# Substitutions in a minibinder against citrate lyase holo-[acyl-carrier protein] synthase

The target was citrate lyase holo-[acyl-carrier protein] synthase from Clostridium.

Target sequence: MEYDKREIFLDRKKRYVFQKKLIDKYKKTLLSIKVNHPSNNTTTVNIIKSMDDIITDIFNDKIYLKIFRITLEGPVVIILLNIDEIEAKKVCMEIEDKHMLGGCIDVCVYNSNHKLISRKDFGYEKRRCFICNNLIDYCVKYKIHTDIEILEKMRKIYLSYVNKYYSSRFNK

Starting binder sequence: MAEDILEIIDKVLDKGKRKEIFIEEGDEARREAAKEALEKPDLDFWEVEIRDGRTVWRLIVVVERR

Predicted structure:
Amino acid sequence: MEYDKREIFLDRKKRYVFQKKLIDKYKKTLLSIKVNHPSNNTTTVNIIKSMDDIITDIFNDKIYLKIFRITLEGPVVIILLNIDEIEAKKVCMEIEDKHMLGGCIDVCVYNSNHKLISRKDFGYEKRRCFICNNLIDYCVKYKIHTDIEILEKMRKIYLSYVNKYYSSRFNK
Amino acid sequence: MAEDILEIIDKVLDKGKRKEIFIEEGDEARREAAKEALEKPDLDFWEVEIRDGRTVWRLIVVVERR
């Protein structure tokens, strides 16, 4: 599926409006979990579903509401949490930085006043590109990676993740 | 609770029409619905999970765009 950048931008705006309505209604910490490159395919859906499972296991009974969507931006999970935004952000940064799939996703944390909680608020360094380990800003500015290269790297990472999950069966 | 979320979804969908609502779907049905949404861009697919203590409700909302 290929949409032009204008259509993706408008769909993202609709998602922000929806997220704002959720926060206004429920006054809870909100997470959005998406792939860090707009794409709808089996790989990106599987990555987001896997991250949904991991985040569900971690936050467990603190999850109030969870929504999965296929959007023009790709698959997205939106979660309302009965957890302080600072605690949520620390967990989310650890997932992004340390989980095998973490480099493929963005987990954004919003507080009950609609404020995006940033890594800078904690004194953390900016994230690095999961393909080349340069700062993401550099790779985006200079278009270092093509769409095909990005999606292929995501596919390879996901397949490695699945293989590691079942790796104990391969000794035969 | 489910009614409140459906009202919010309706407000975002710009006159979208809900076609089907499925409750308590299994994992395979959820995966097939997501695959169908990838193939039919006319469909706006929502999988909503509402947790109230230890109780879990699951809704699948499929809406035609426009």

All structures and effects on binding were computed, not measured, and reflect how a structure prediction model judged each interface.

## p.Leu38Gln

The first mutant put glutamine in place of Leu38, which packed from the binder's second helix against target Asn40, Asn41 and Val45. The substitution was predicted to be neutral for binding.

Gln38 retained only the Val45 contact, and binder Glu47 stopped packing against target Phe68. Glutamine's methylene groups may have preserved enough of leucine's role. The starting design remained the running best.

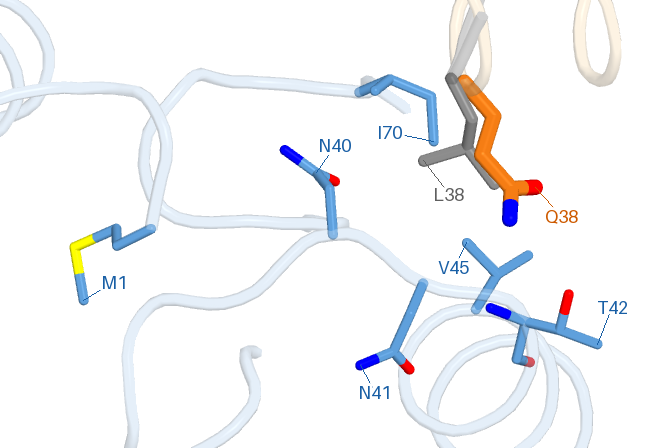
Binder p.Leu38Gln, with the old side chain in gray, the new one in orange, and target Met1, Asn40, Asn41, Thr42, Val45 and Ile70 in blue. Each close-up shows one of several predicted models, with close polar atoms joined by dashes; some don't hold up in repeat predictions, and the text doesn't count them.

## p.Ile9Leu

Ile9, in the binder's first helix, rested against target Phe18. The mutant p.Ile9Leu was computationally classified as affinity-neutral and was set aside.

Leucine met the same ring, suggesting that either isomer could cover it. Binder Ile8 lost contact with target Lys21, and binder Asp14 its salt bridge to target Lys14, at no apparent cost.

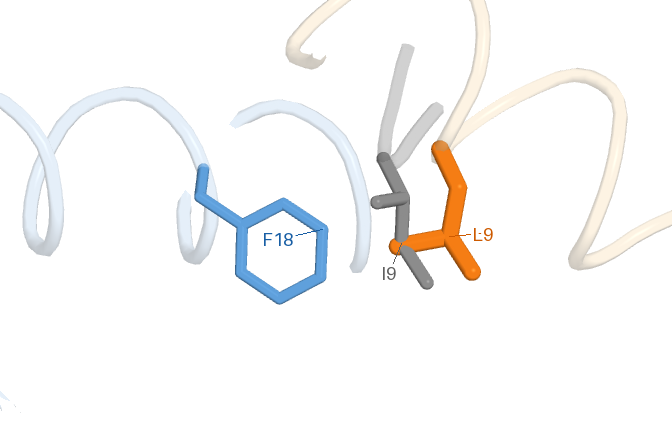
Binder p.Ile9Leu beside target Phe18.

## p.Glu49Pro

Glu49, on the binder's second strand, engaged target Lys66 through backbone hydrogen bonding, packing and a salt bridge. With p.Glu49Pro, the binder was expected to bind less strongly.

The mutant could not be placed reliably on the target and was dropped. Proline lacks both an amide hydrogen and a negative charge, so it probably disrupted strand pairing as well as the attraction to lysine.

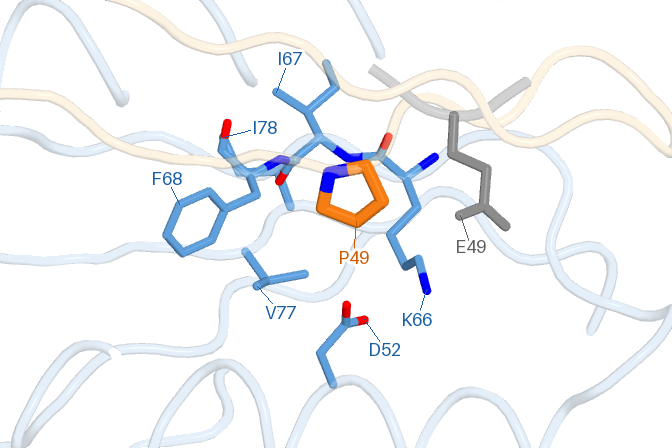
Binder p.Glu49Pro overlaid on the earlier design's pose, with target residues including Lys66, Ile67 and Phe68.

## p.Pro41Leu

Pro41 lay in a binder loop and only grazed target Met1 and Tyr3. There was reason to expect that p.Pro41Leu would weaken binding.

No dependable bound arrangement emerged, and proline was retained. Its marginal contacts did not explain the loss, though its rigidity may have helped shape the loop.

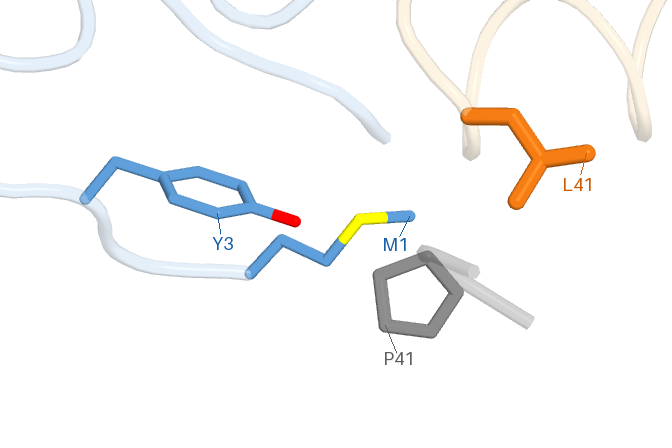
Binder p.Pro41Leu laid onto the earlier design's pose, near target Met1 and Tyr3.

## p.Ile50Phe

On the binder's second strand, Ile50 made glancing contact with target Tyr64 and Leu65. The substitution p.Ile50Phe was modelled as neutral for binding.

Phenylalanine brushed the same residues just as lightly, so its extra bulk apparently added little to the interface. The running best was unchanged.

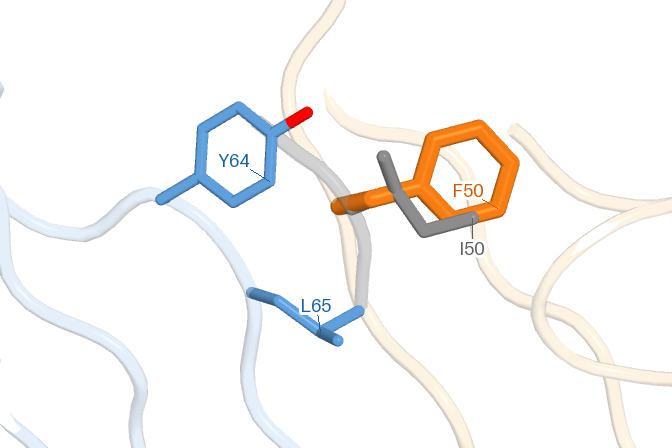
Binder p.Ile50Phe with target Tyr64 and Leu65.

## p.Leu13Asn

Leu13 occupied a binder loop and had no consistent contact with the target. For the mutant p.Leu13Asn, the predicted classification was affinity-enhancing, and it became the running best.

Asparagine found no steady partner either, and the salt bridge from binder Asp14 to target Lys14 disappeared. The contacts therefore left the gain unexplained. A small polar residue may simply have suited the loop better.

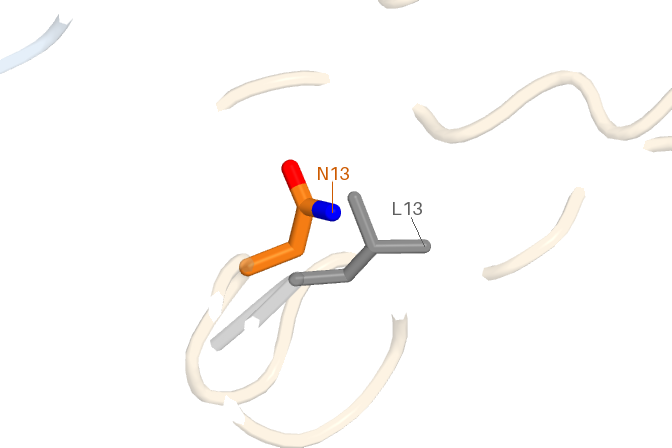
Binder p.Leu13Asn, with no target residue near enough to draw.

## p.Ile5Val

Ile5, in the binder's first helix, lay against target Tyr26 and Leu65. With p.Ile5Val added, the binder was predicted to bind more strongly, and the substitution was carried forward.

Valine kept both contacts. Meanwhile, target Lys14 gained a hydrogen bond from binder Asn13 and a salt bridge from binder Asp44, although the binder's positive Arg65 also drew near it. The shorter side chain may have let the helix settle more favorably.

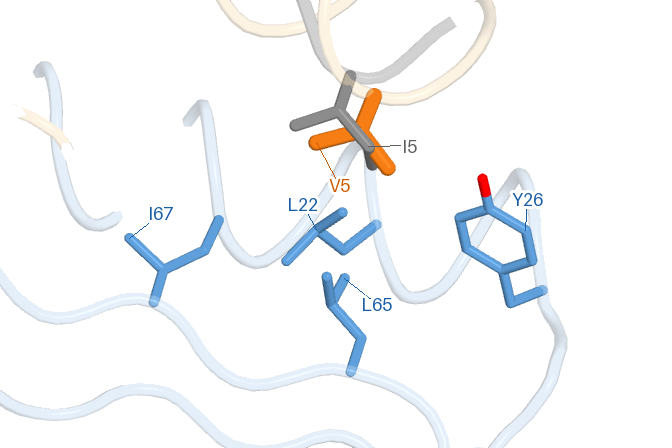
Binder p.Ile5Val among target Leu22, Tyr26, Leu65 and Ile67.

## p.Phe45Tyr

In the running best, Phe45 on the second strand only skimmed target Phe68, Arg69 and Ile70. Binding was expected to be neither stronger nor weaker with p.Phe45Tyr.

Tyrosine packed against Phe68 and Ile70 and formed a backbone hydrogen bond with the latter, while binder Trp46 reached target Ile67. These added contacts brought no clear benefit, and phenylalanine stayed.

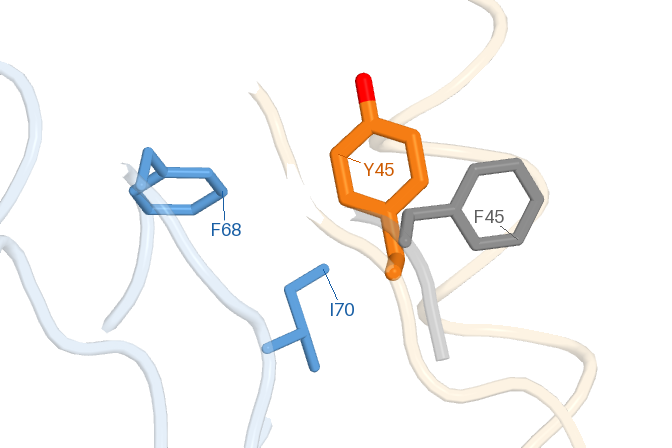
Binder p.Phe45Tyr beside target Phe68 and Ile70.

## p.Glu49Lys

The binder's strand residue Glu49 still packed against target Lys66 and paired with its backbone. The charge reversal p.Glu49Lys was predicted to be highly unfavorable for binding.

Backbone pairing survived, but two positive side chains now lay close together. Binder Glu47 also lost its salt bridge to target Lys49 and its packing against target Phe68. Repulsion probably outweighed new contacts made by binder Phe45 and Trp46, and the mutant was discarded.

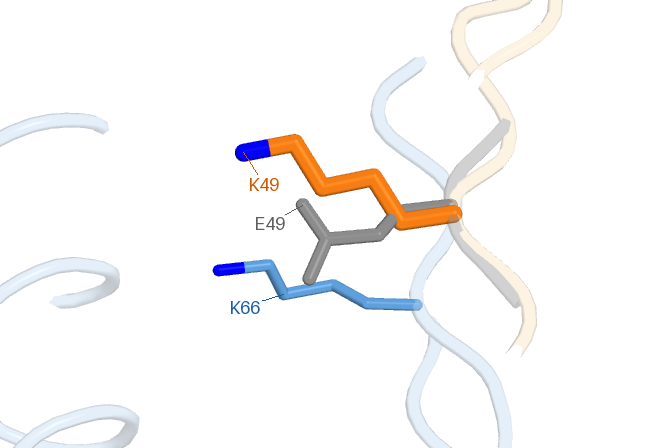
Binder p.Glu49Lys next to target Lys66.

## p.Ile8Tyr

Ile8, in the binder's first helix, nestled against Phe18, Lys21 and Lys25 of a target helix. The mutant p.Ile8Tyr was computed to be strongly affinity-reducing and was not kept.

Tyrosine held on to Phe18 and hydrogen-bonded to the backbone of target Lys14, but left Lys21 and Lys25. Binder Val5 shifted from target Tyr26 and Leu65 to Ile67, and binder Ile9 lost target Phe18. The large ring seemed to have pushed the helix out of position.

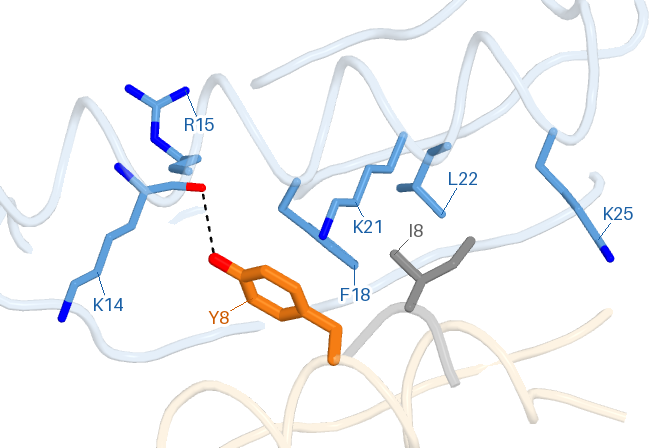
Binder p.Ile8Tyr with target Lys14, Arg15, Phe18, Lys21, Leu22 and Lys25.

## p.Glu47Gln

Glu47, on the binder's second strand, formed a salt bridge with target Lys49 and met target Phe68 through packing and backbone hydrogen bonding. Given p.Glu47Gln, the binder was expected to bind more strongly, and this mutant became the running best.

Glutamine preserved the Phe68 interactions and hydrogen-bonded to Lys49, while binder Arg65 lost contact with target Asp11 and Leu72. A neutral amide may have been easier to bury beside an aromatic ring than a carboxylate.

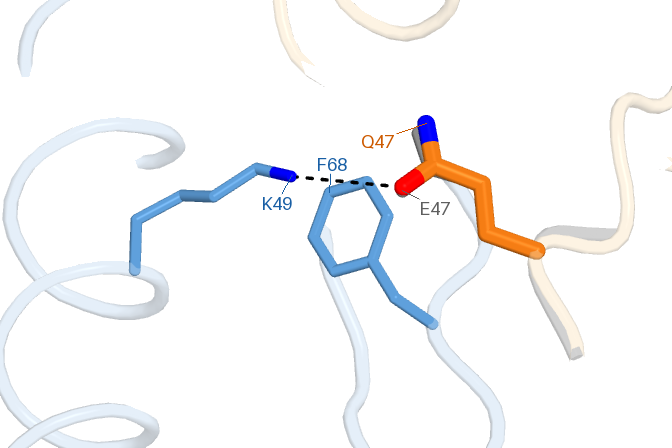
Binder p.Glu47Gln with target Lys49 and Phe68.

## p.Ala34Glu

Ala34 touched target Phe68 from the binder's second helix. The prediction gave reason to expect weaker binding from p.Ala34Glu.

Glutamate kept that contact and formed a salt bridge with target Lys49, but binder Gln47 lost its hydrogen bond to that lysine and its packing against Phe68. Like charges also met, binder Arg30 approaching target Lys49 and binder Asp44 approaching target Asp11. The new bridge apparently cost more than it supplied, and alanine was retained.

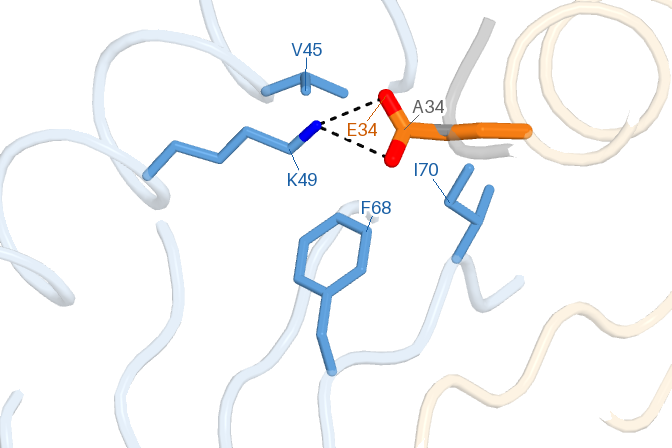
Binder p.Ala34Glu among target Val45, Lys49, Phe68 and Ile70.

## p.Phe45Tyr alongside Gln47

The binder's strand residue Phe45, now in faint contact with target Phe68 and Arg69, was again replaced by tyrosine. In this background, the substitution was predicted to be neutral for binding.

Tyr45 only brushed those residues and target Ile70, while binder Arg65 regained a salt bridge to target Asp11. The hydroxyl appeared to offer little in either background and was not carried forward.

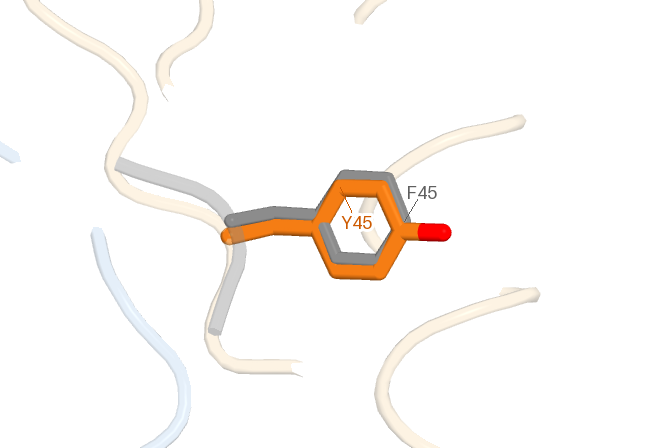
Binder p.Phe45Tyr, with no target residue close enough to show.

## p.Ala37Tyr

Ala37, in the binder's second helix, sat against target Ile70. The mutant p.Ala37Tyr was computationally classified as strongly affinity-reducing and was dropped.

Tyrosine still touched Ile70, and binder Glu49 recovered its salt bridge with target Lys66, so the contacts did not account for the decline. One possibility was crowding where only a small side chain fitted.

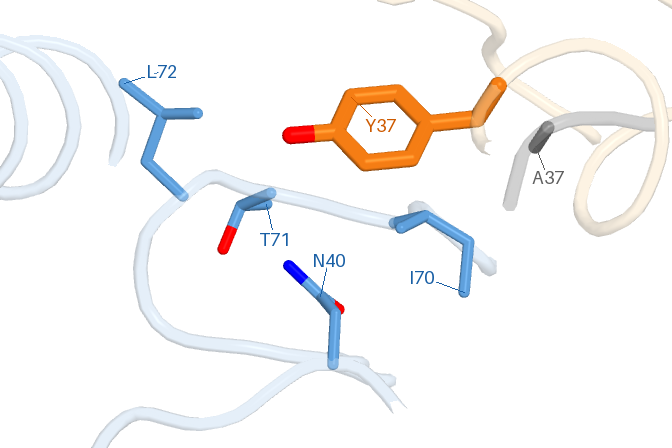
Binder p.Ala37Tyr near target Asn40, Ile70, Thr71 and Leu72.

## p.Trp46Tyr

Trp46 extended from the binder's second strand to target Phe18 and Arg69. With p.Trp46Tyr, the binder was predicted to bind about as strongly as before.

Tyrosine kept both partners and added target Ile67, while binder Ile8, Ile50 and Arg65 gained contacts with target Leu22, Leu65 and Asp11, respectively. A smaller aromatic ring seemed sufficient, but the running best kept tryptophan.

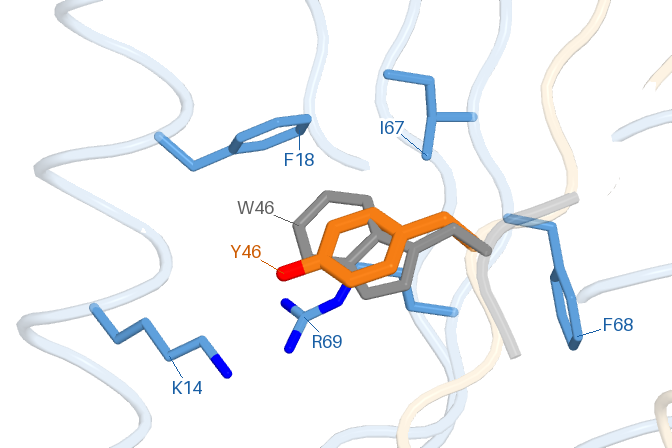
Binder p.Trp46Tyr with target Lys14, Phe18, Ile67, Phe68 and Arg69.

## p.Trp46Arg

The next mutant exchanged the same binder tryptophan, lying against target Phe18 and Arg69, for arginine. There was reason to expect much weaker binding from p.Trp46Arg.

The mutant had no reliable placement and was rejected. Since tyrosine had been tolerated, the likely causes were the loss of an aromatic face and the arrival of a positive charge beside Arg69.

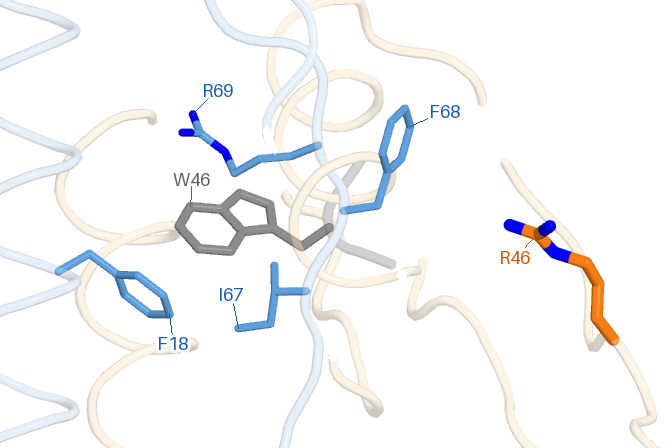
Binder p.Trp46Arg superimposed on the earlier design's pose, with target Phe18, Ile67, Phe68 and Arg69.

## p.Glu49Lys alongside Gln47

Binder Glu49, still packed and backbone-paired with target Lys66, was again changed to lysine. The substitution was modelled as highly unfavorable for binding and was not kept.

This time the binder's position was too uncertain to assign contacts. A large predicted loss in both backgrounds supported the inference that Lys66 repelled a positive neighbor.

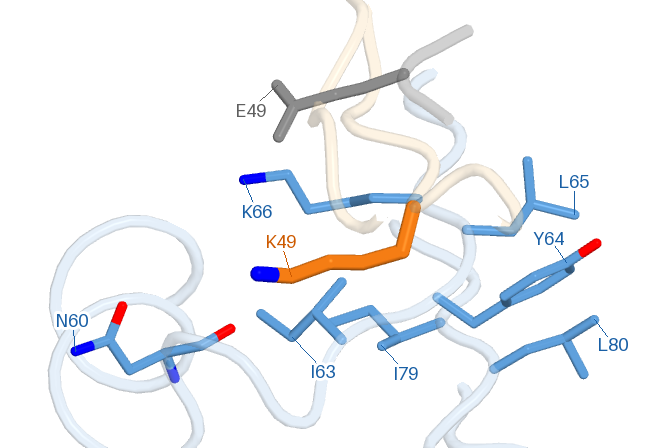
Binder p.Glu49Lys laid onto the earlier design's pose, with target residues including Ile63, Tyr64, Leu65 and Lys66.

## The design with p.Ile5Val, p.Leu13Asn and p.Glu47Gln

The best design overall combined these three substitutions. Its interface was modelled with confidence, and its predicted binding was far better than that of the starting design.

Final binder sequence: MAEDVLEIIDKVNDKGKRKEIFIEEGDEARREAAKEALEKPDLDFWQVEIRDGRTVWRLIVVVERR

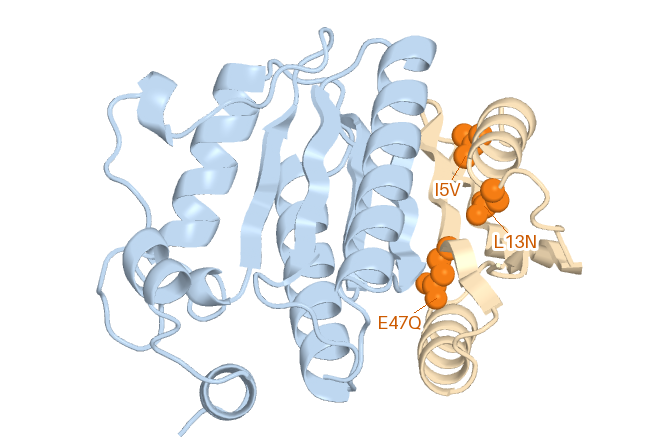
The final complex, with the target in pale blue, the binder in pale orange, and side chains that differ from the start as orange spheres.

## What the predictions favored against this target

The predictions favored a binder strand paired with the target backbone at Tyr64, Lys66 and Phe68, through binder residues 51, 49 and 47, respectively. Position 49 did better with glutamate than with proline or lysine. Position 47 preferred glutamine to glutamate, so a nearby target lysine did not always call for an acid. Position 46 suited an aromatic side chain, either tryptophan or tyrosine, while binder Asp44 complemented target Lys14 and Arg69.

In the binder's first helix, compact aliphatic residues covered the target surface around Phe18, Tyr26 and Leu65: valine at 5 and 12, isoleucine at 8, and isoleucine or leucine at 9. In the second helix, alanines at 34 and 37 suited target Phe68 and Ile70. The binder's loops fared better with Asn13 and Pro41 than with leucine, while the substitutions tried at 38, 45 and 50 made little difference.

The predictions argued against positive charge at binder positions 46 and 49, proline in the paired strand, glutamate at 34, and bulky rings such as tyrosine at 8 and 37.